# Swapping side chains in a minibinder for GvpG

The target is the gas vesicle protein GvpG from Bacillaceae, or possibly one domain of it.

Target sequence: MIIEQVFRGLMENVYRRHDHIQRKEDANLYRKERELNQMDRLSDEFEQRMELAAVEMEKWLIKHKPIKRN

Starting binder: SLPPGATPSEVWERIRRDIRAAESLEELARRARRYGREFSARLRRLRAAGRIGELREYYRASPQAGEVLRDVEEAVARLPAQ

Here is the predicted structure of the unmutated complex.
Amino acid sequence: MIIEQVFRGLMENVYRRHDHIQRKEDANLYRKERELNQMDRLSDEFEQRMELAAVEMEKWLIKHKPIKRN
Amino acid sequence: SLPPGATPSEVWERIRRDIRAAESLEELARRARRYGREFSARLRRLRAAGRIGELREYYRASPQAGEVLRDVEEAVARLPAQ
């Protein structure tokens, strides 16, 4: 299944965005304002990625297996 | 749920522990969705309250978000669909 590739892509996106943000902090005088925007984006992205992971897991479960109690 | 007085490290450790403890893919999905929403709501409350110093601590710990997503990936590979 491609679930592992989807999650790996999610992890790579988090690291890539983080790296970009760090490099842009060289603009000294506006660093605080960018920091607030970065924090909002990271929070939203984490929620989005966890939601996507949950949705993909649920879709996979529906397609491959009925609910099993034991 | 996330304890209100926890430090960012304690929050991330709780999330990681609970993700790793999931025993089925269905449980993992529910926990991933819940913690994503709870974490985001927590940070939004901090910003709305003007607690920027605490927000900054979460930003400094943001590589932990990647570690949580890695924990989810590893759990998916380990847990049976059935």

All structures and binding effects described here are predicted by computer and do not come from laboratory measurement.

## Round 1: Arg33 to Tyr, Gly36 to Ser

With Arg33 to Tyr and Gly36 to Ser, is the binder predicted to bind more or less avidly than the starting design?

Far less avidly. In the binder's second helix, Arg33 lies against the target's Glu51 and Ala54 and forms salt bridges with Glu51 and Glu58, while Gly36 grazes the target's Phe46, Glu47 and Met50. The variant cannot be placed reliably on the target, so its contacts are unknown. Tyrosine lacks the charge to pair with glutamates, and serine may crowd a close approach; either could be responsible. The starting binder remains the working design.

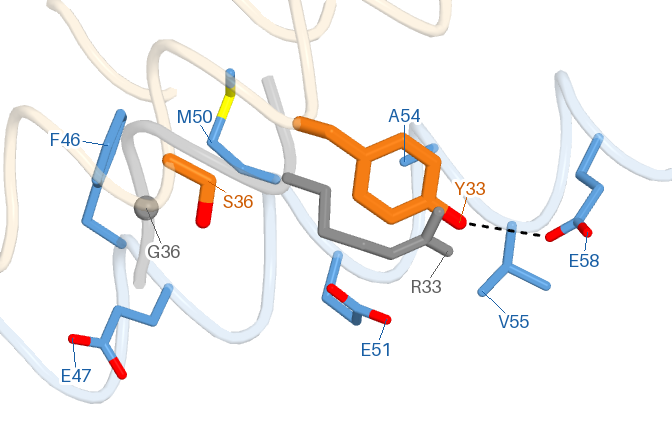
Arg33 to Tyr and Gly36 to Ser near the target's Phe46, Glu47, Met50, Glu51, Ala54 and Glu58, with old side chains gray, new ones orange and target residues blue. Throughout, dashed lines are the polar contacts of just the one model drawn; the text follows the consensus of the predictions, so the two can differ.

## Round 2: Arg44 to Pro, Arg70 to His

If we swap Arg44 to Pro and Arg70 to His, does the modelled binder hold on any differently?

Yes, it loses some hold, and the swaps are dropped. The binder's Arg44 brushes the target's Asp44 and Glu47, and its Arg70, in the third helix, rests on Met11. Neither replacement keeps a lasting contact, although the binder's Ser40 gains a backbone hydrogen bond to the target's Ser43. Proline may disturb the second helix, and removing positive charge near acidic residues may also cost something.

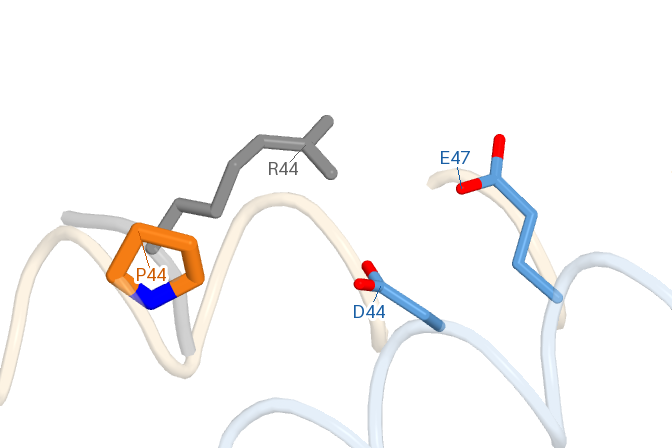
Arg44 to Pro beside the target's Asp44 and Glu47.

## Round 3: Ala65 to Asn, Glu73 to Asp

Should Ala65 to Asn with Glu73 to Asp be expected to bind worse than the working design?

No, about the same, so the working design stands. Asn65 sits against the target's Phe46 just as alanine does. The binder's Glu73 touches the target's Glu4, Phe7 and Arg8, forming a salt bridge with the last, and the shorter aspartate gives all of this up. These contacts near the target's N-terminus appear to contribute little.

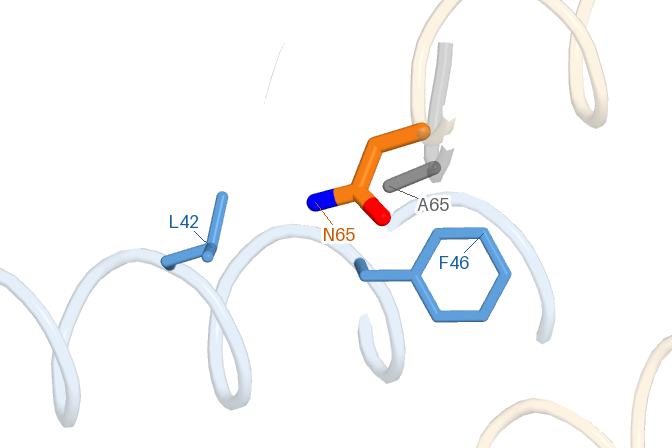
Ala65 to Asn beside the target's Leu42 and Phe46.

## Round 4: Val68 to Phe, Ala81 to Asp, Gln82 to Glu

If Val68 to Phe, Ala81 to Asp and Gln82 to Glu go in, is the computed complex more or less stable?

Much less stable, and none is kept. Phe68 meets the same target residues as valine, Phe46 and Met50, but the binder's Ala32 loses Met50 and its Ala65 loses Phe46. This suggests that the ring props the surfaces apart, despite a few new contacts elsewhere. At the binder's tail, Asp81 gives up alanine's contact with the target's Trp60, and both new acids merely skim His64. The blame cannot be assigned to one swap.

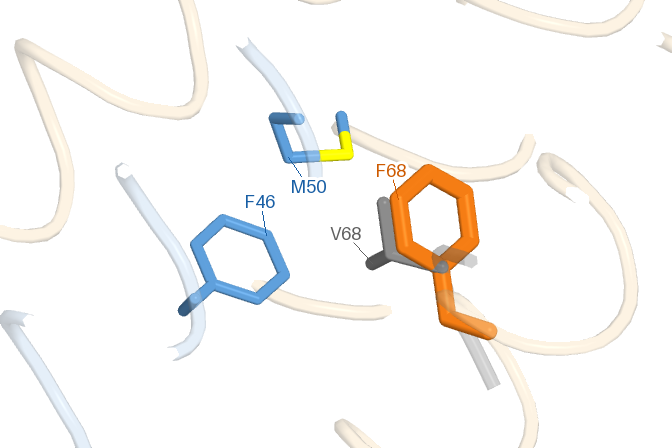
Val68 to Phe against the target's Phe46 and Met50.

## Round 5: Arg44 to Phe, Arg70 to Lys, Gln82 to Tyr

In what direction, if any, do Arg44 to Phe, Arg70 to Lys and Gln82 to Tyr move predicted binding?

Steeply downward, and the set is discarded. No dependable arrangement of the complex emerges. The original contacts are modest, with the binder's terminal Gln82 only grazing the target's Lys65, and they do not explain so large a fall. As in round 2, both arginines are replaced, which hints that at least one matters.

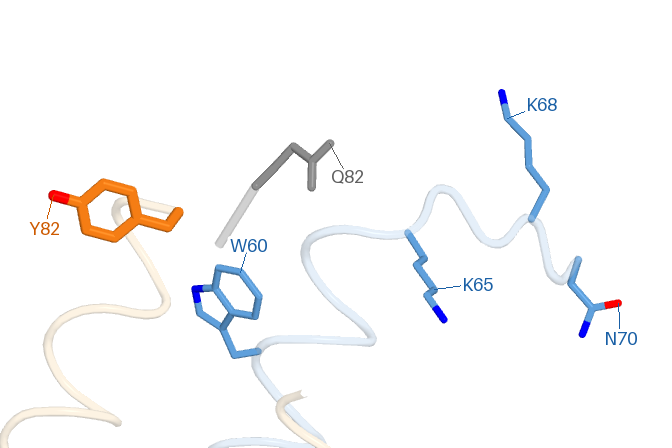
Gln82 to Tyr with the target's Trp60, Lys65, Lys68 and Asn70.

## Round 6: Ala29 to Lys, Glu73 to Ser

Is the variant with Ala29 to Lys and Glu73 to Ser predicted to bind more or less avidly?

About equally avidly, and it is not adopted. In the second helix, Lys29 keeps alanine's contacts with the target's Ala54 and Met57 and also reaches Glu58, while the binder's Glu26 settles against Leu61. Ser73 loses the contacts of glutamate. Position 29 seems to have room for a long, flexible side chain.

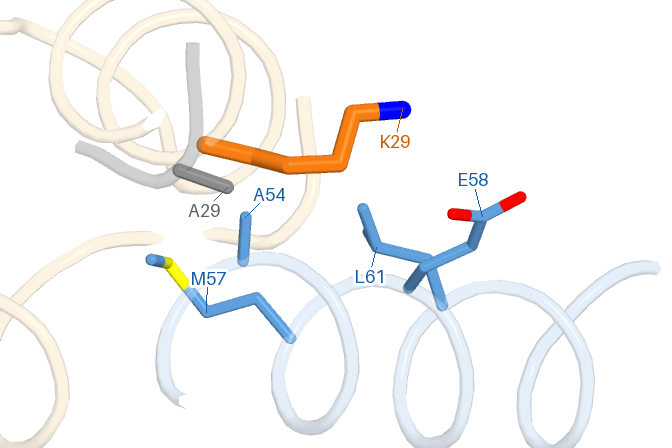
Ala29 to Lys near the target's Ala54, Met57, Glu58 and Leu61.

## Round 7: Leu43 to Phe, Glu73 to Tyr

Do Leu43 to Phe and Glu73 to Tyr change the binder's modelled grip?

Not really, so the working design stays. The binder's Leu43 touches the target's Ser43, and phenylalanine spreads onto Met39 and Asp40 as well. Tyr73 leaves the target's N-terminal region and only brushes Ala53 and Glu56. The wider footprint at 43 brings no net gain, perhaps because part of the surface it covers is polar.

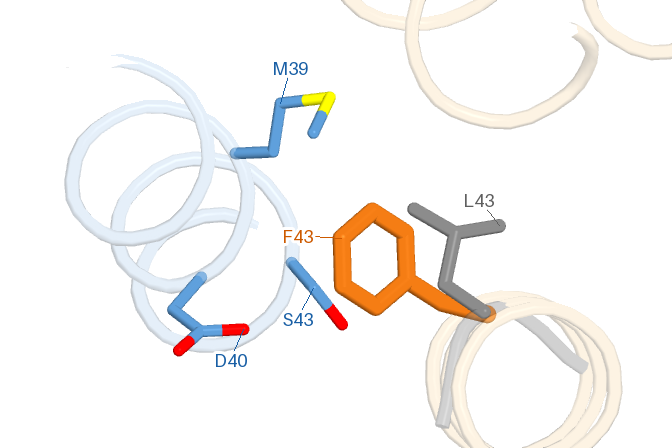
Leu43 to Phe over the target's Met39, Asp40 and Ser43.

## Round 8: Ser40 to Arg, Glu73 to Ala, Pro80 to Arg

Should Ser40 to Arg, Glu73 to Ala and Pro80 to Arg weaken predicted binding?

No, the variant is expected to bind better, and all three enter the working design. The binder's Ser40 hydrogen-bonds to the target's Glu47, whereas arginine forms salt bridges with Asp44 and Glu47 and lies along Ser43. At the end of the third helix, Arg80 reaches the target's Trp60, with which proline has no lasting contact. Ala73 sheds glutamate's contacts, and the binder's Glu26 gains Leu61. Arginine suits both an acidic patch and an aromatic face, but no single swap can claim the gain.

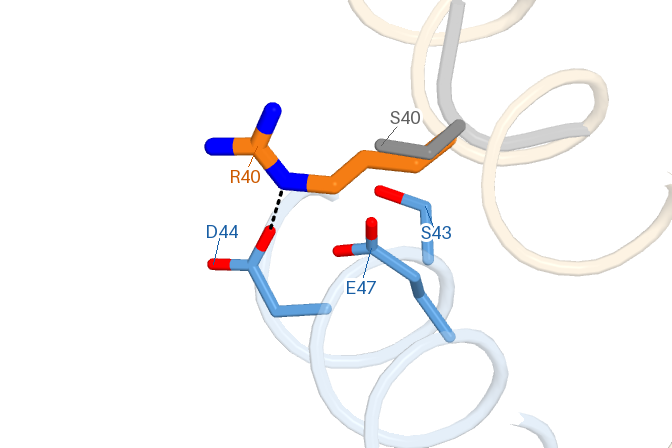
Ser40 to Arg beside the target's Ser43, Asp44 and Glu47.

## Round 9: Gly53 to Glu, Arg56 to Leu, Tyr58 to Phe

Would Gly53 to Glu, Arg56 to Leu and Tyr58 to Phe make the computed complex more or less stable?

It is about equally stable, and the swaps are set aside. All lie in the binder's third helix. Arg56 forms a salt bridge with the target's Glu35 and leans on Met39, while leucine only skims Glu35. Residue 58 trades a faint touch on the target's Leu42 for one on Met39, and residue 53 stays clear of the target. The salt bridge looks dispensable.

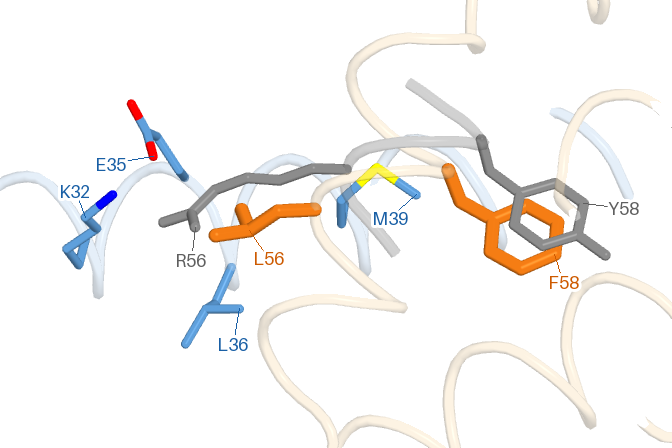
Arg56 to Leu and Tyr58 to Phe near the target's Lys32, Glu35, Leu36 and Met39.

## Round 10: Arg56 to Leu, Tyr58 to Phe

Which way does predicted binding move with only Arg56 to Leu and Tyr58 to Phe?

It stays put, as does the working design. Leu56 again just grazes the target's Glu35, and Phe58 keeps tyrosine's light touch on Leu42. Comparison with round 9 suggests that the binder's Glu53 neither hides a gain nor offsets a loss.

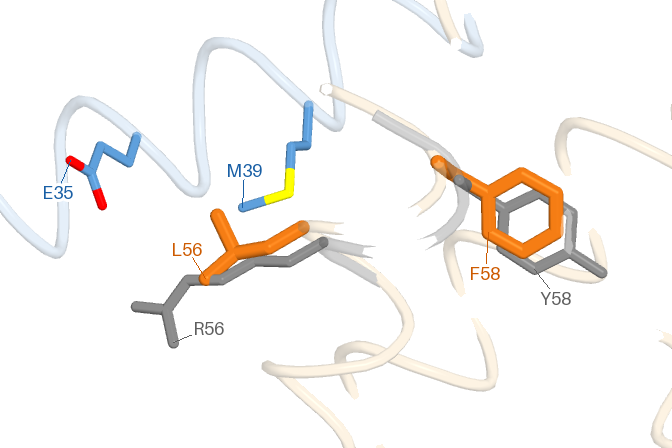
Arg56 to Leu and Tyr58 to Phe with the target's Glu35 and Met39.

## Round 11: Trp12 to Phe, Arg40 to Ser, Tyr59 to His

With Trp12 to Phe, Arg40 to Ser and Tyr59 to His, is modelled binding more or less avid?

About equally avid, and nothing is carried forward. In the binder's first helix, Phe12 loses tryptophan's contact with the target's Phe46. Ser40 exchanges arginine's salt bridges for a hydrogen bond to Glu47, and His59 replaces tyrosine's packing against Met39 with glancing contacts. The contacts do not explain why these losses cost so little, and the result cautions against crediting round 8 to Arg40 alone.

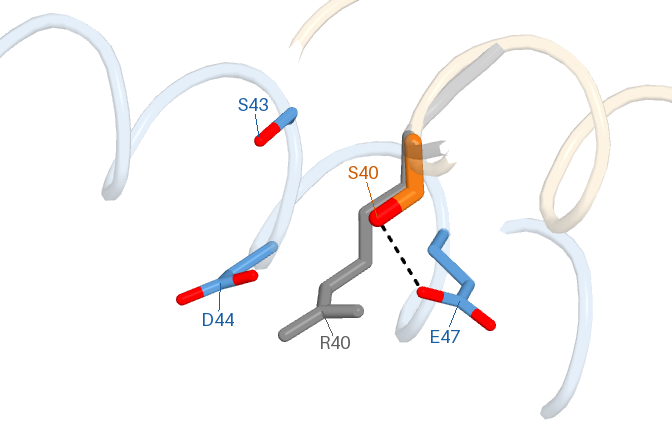
Arg40 to Ser beside the target's Ser43, Asp44 and Glu47.

## Round 12: Leu55 to Ile, Arg56 to Leu

If we swap Leu55 to Ile and Arg56 to Leu, is the binder predicted to hold on any differently?

Yes, it holds on better, and both join the working design. Ile55 keeps leucine's contact with the target's Met39 and adds Leu36. Leu56 forgoes the salt bridge but now nestles against Lys32, Glu35 and Leu36. Nearby, the binder's Phe39 gains the target's Met39 and its Arg40 pairs with Asp40, while its Arg44 and Arg47 lose contacts. Leu56 brings no gain alongside Phe58 in rounds 9 and 10, so Ile55 may help seat it on this nonpolar patch, though Ile55 is never tested alone.

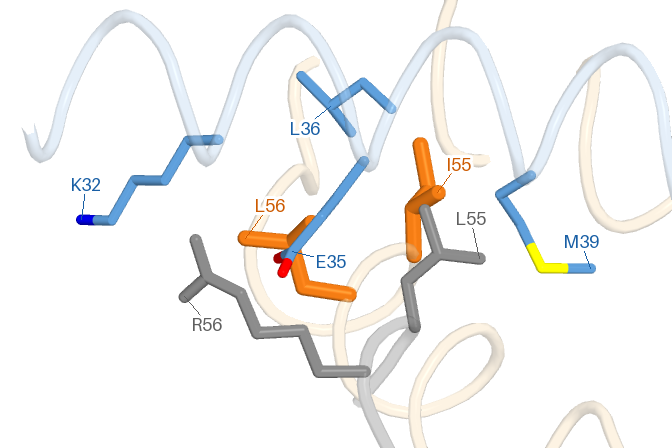
Leu55 to Ile and Arg56 to Leu against the target's Lys32, Glu35, Leu36 and Met39.

## Round 13: Leu25 to Trp, Ile55 to Ala, Ala65 to Val

Should Leu25 to Trp, Ile55 to Ala and Ala65 to Val be expected to bind worse than the working design?

Yes, far worse, so all are rejected. Trp25 meets the same target residues as leucine, Met57, Trp60 and Leu61, and may be too bulky there. Val65 adds the target's Leu42 to Phe46. Ala55 loses Leu36, and the new contacts of the binder's Phe39 and Arg40 from round 12 disappear. Undoing that packing is a plausible cause, though it is not isolated.

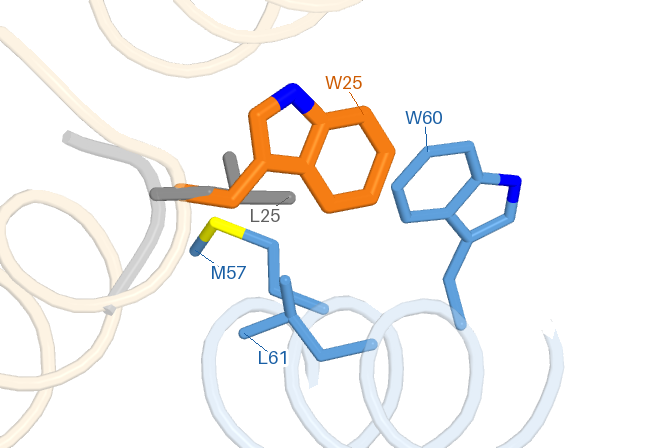
Leu25 to Trp against the target's Met57, Trp60 and Leu61.

## Round 14: Gly53 to Glu, Tyr58 to Phe, Ala65 to Phe

Do Gly53 to Glu, Tyr58 to Phe and Ala65 to Phe leave the computed complex more or less stable?

About equally stable, and the working design is unchanged. Glu53 now forms a salt bridge with the target's Lys32, and Phe65 extends from Phe46 across Met39, Leu42 and Ser43. However, the binder's Trp12 loses Phe46, and Phe58 touches Met39 more lightly than tyrosine does. The gains and losses may cancel.

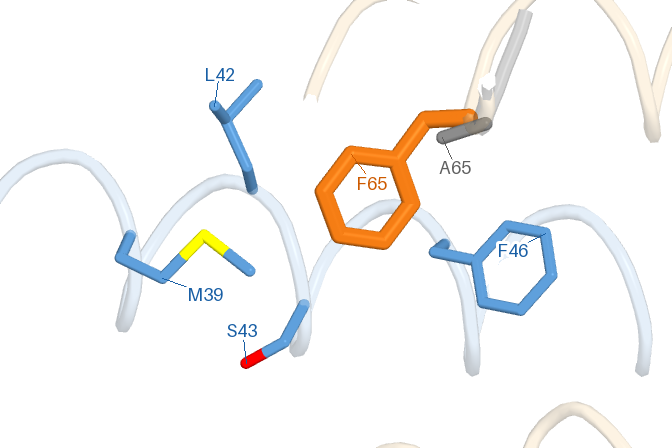
Ala65 to Phe among the target's Met39, Leu42, Ser43 and Phe46.

## Round 15: Leu43 to Phe, Leu56 to Ala

In what direction do Leu43 to Phe and Leu56 to Ala push predicted binding?

Downward, and neither is kept. Phe43 adds the target's Leu36 and Asp40 to leucine's contacts, but Ala56 abandons Lys32, Glu35 and Leu36 and touches only Met39. The binder's Arg40 also loses its salt bridge with Asp44. Since Phe43 is tolerated in round 7, shrinking residue 56 is the likelier cause, although the background differs.

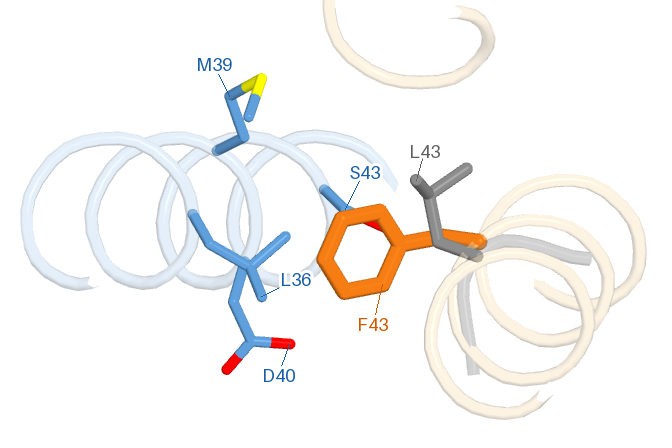
Leu43 to Phe near the target's Leu36, Met39, Asp40 and Ser43.

## Round 16: Arg33 to Lys, Val72 to Phe

Is the binder with Arg33 to Lys and Val72 to Phe predicted to bind more or less avidly?

Far less avidly, so the working design stands. Lys33 keeps the salt bridge to the target's Glu58 but loses the one to Glu51, which arginine's broader head also makes. Phe72 reaches past the target's Met50 to Ala53 and Met57, yet the binder's Val68 and Leu69 lose Met50 and its Ala65 loses Phe46. As in round 4, a ring in place of valine may lever the third helix away. Either swap could contribute.

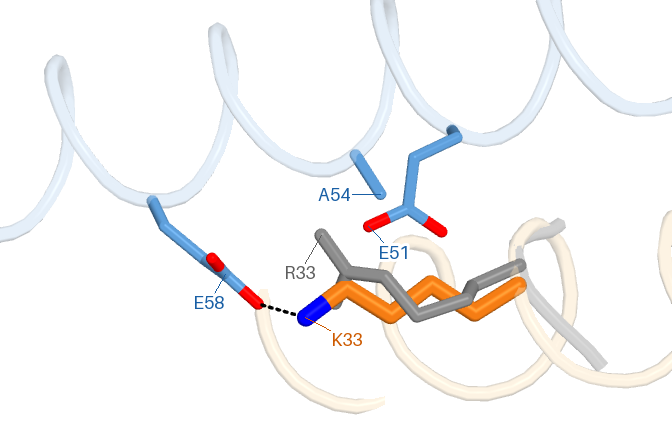
Arg33 to Lys near the target's Glu51, Ala54 and Glu58, with the old binder overlaid on the new pose.

## The resulting design

The best design overall comes from round 12 and carries Ser40 to Arg, Leu55 to Ile, Arg56 to Leu, Glu73 to Ala and Pro80 to Arg. It is predicted to bind better than the start, with a confidently modelled interface.

Final binder: SLPPGATPSEVWERIRRDIRAAESLEELARRARRYGREFRARLRRLRAAGRIGEILEYYRASPQAGEVLRDVAEAVARLRAQ

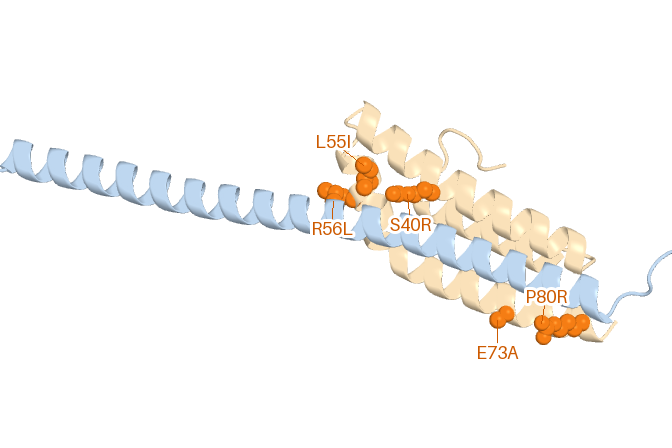
The whole final complex, with the target pale blue, the binder pale orange and side chains that differ from the start as orange spheres.

## What this target wants

The predictions favor a binder whose second and third helices cover the target's helical face from Lys32 to Leu61. At one end, they favor aliphatic side chains, Ile55 and Leu56, over the target's Leu36 and Met39. In the middle, the binder's compact Ala32, Ala65, Val68, Leu69 and Val72 cover Phe46 and Met50, joined by its aromatic Trp12 and Phe39. At the other end, the binder's Leu25, Leu28, Ala29 and Val76 meet Met57, and its Arg80 rests on Trp60.

Along the target's acidic stripe, the predictions favor keeping Arg33 opposite Glu51 and Glu58. The binder's Arg37 and Arg40 pair with further acids, though Arg40 appears replaceable. Binder position 73 tolerates varied side chains, and enlarging 29, 43 or 65 can add contacts without a predicted gain.

The swaps to avoid, all judged in combination with others, are large rings at binder positions 25, 68 and 72, alanine at 55 or 56, replacing Arg33, replacing Arg44 and Arg70 together, and acids at the tail. The predictions appear to reward side chains that fit while leaving their neighbors' contacts intact.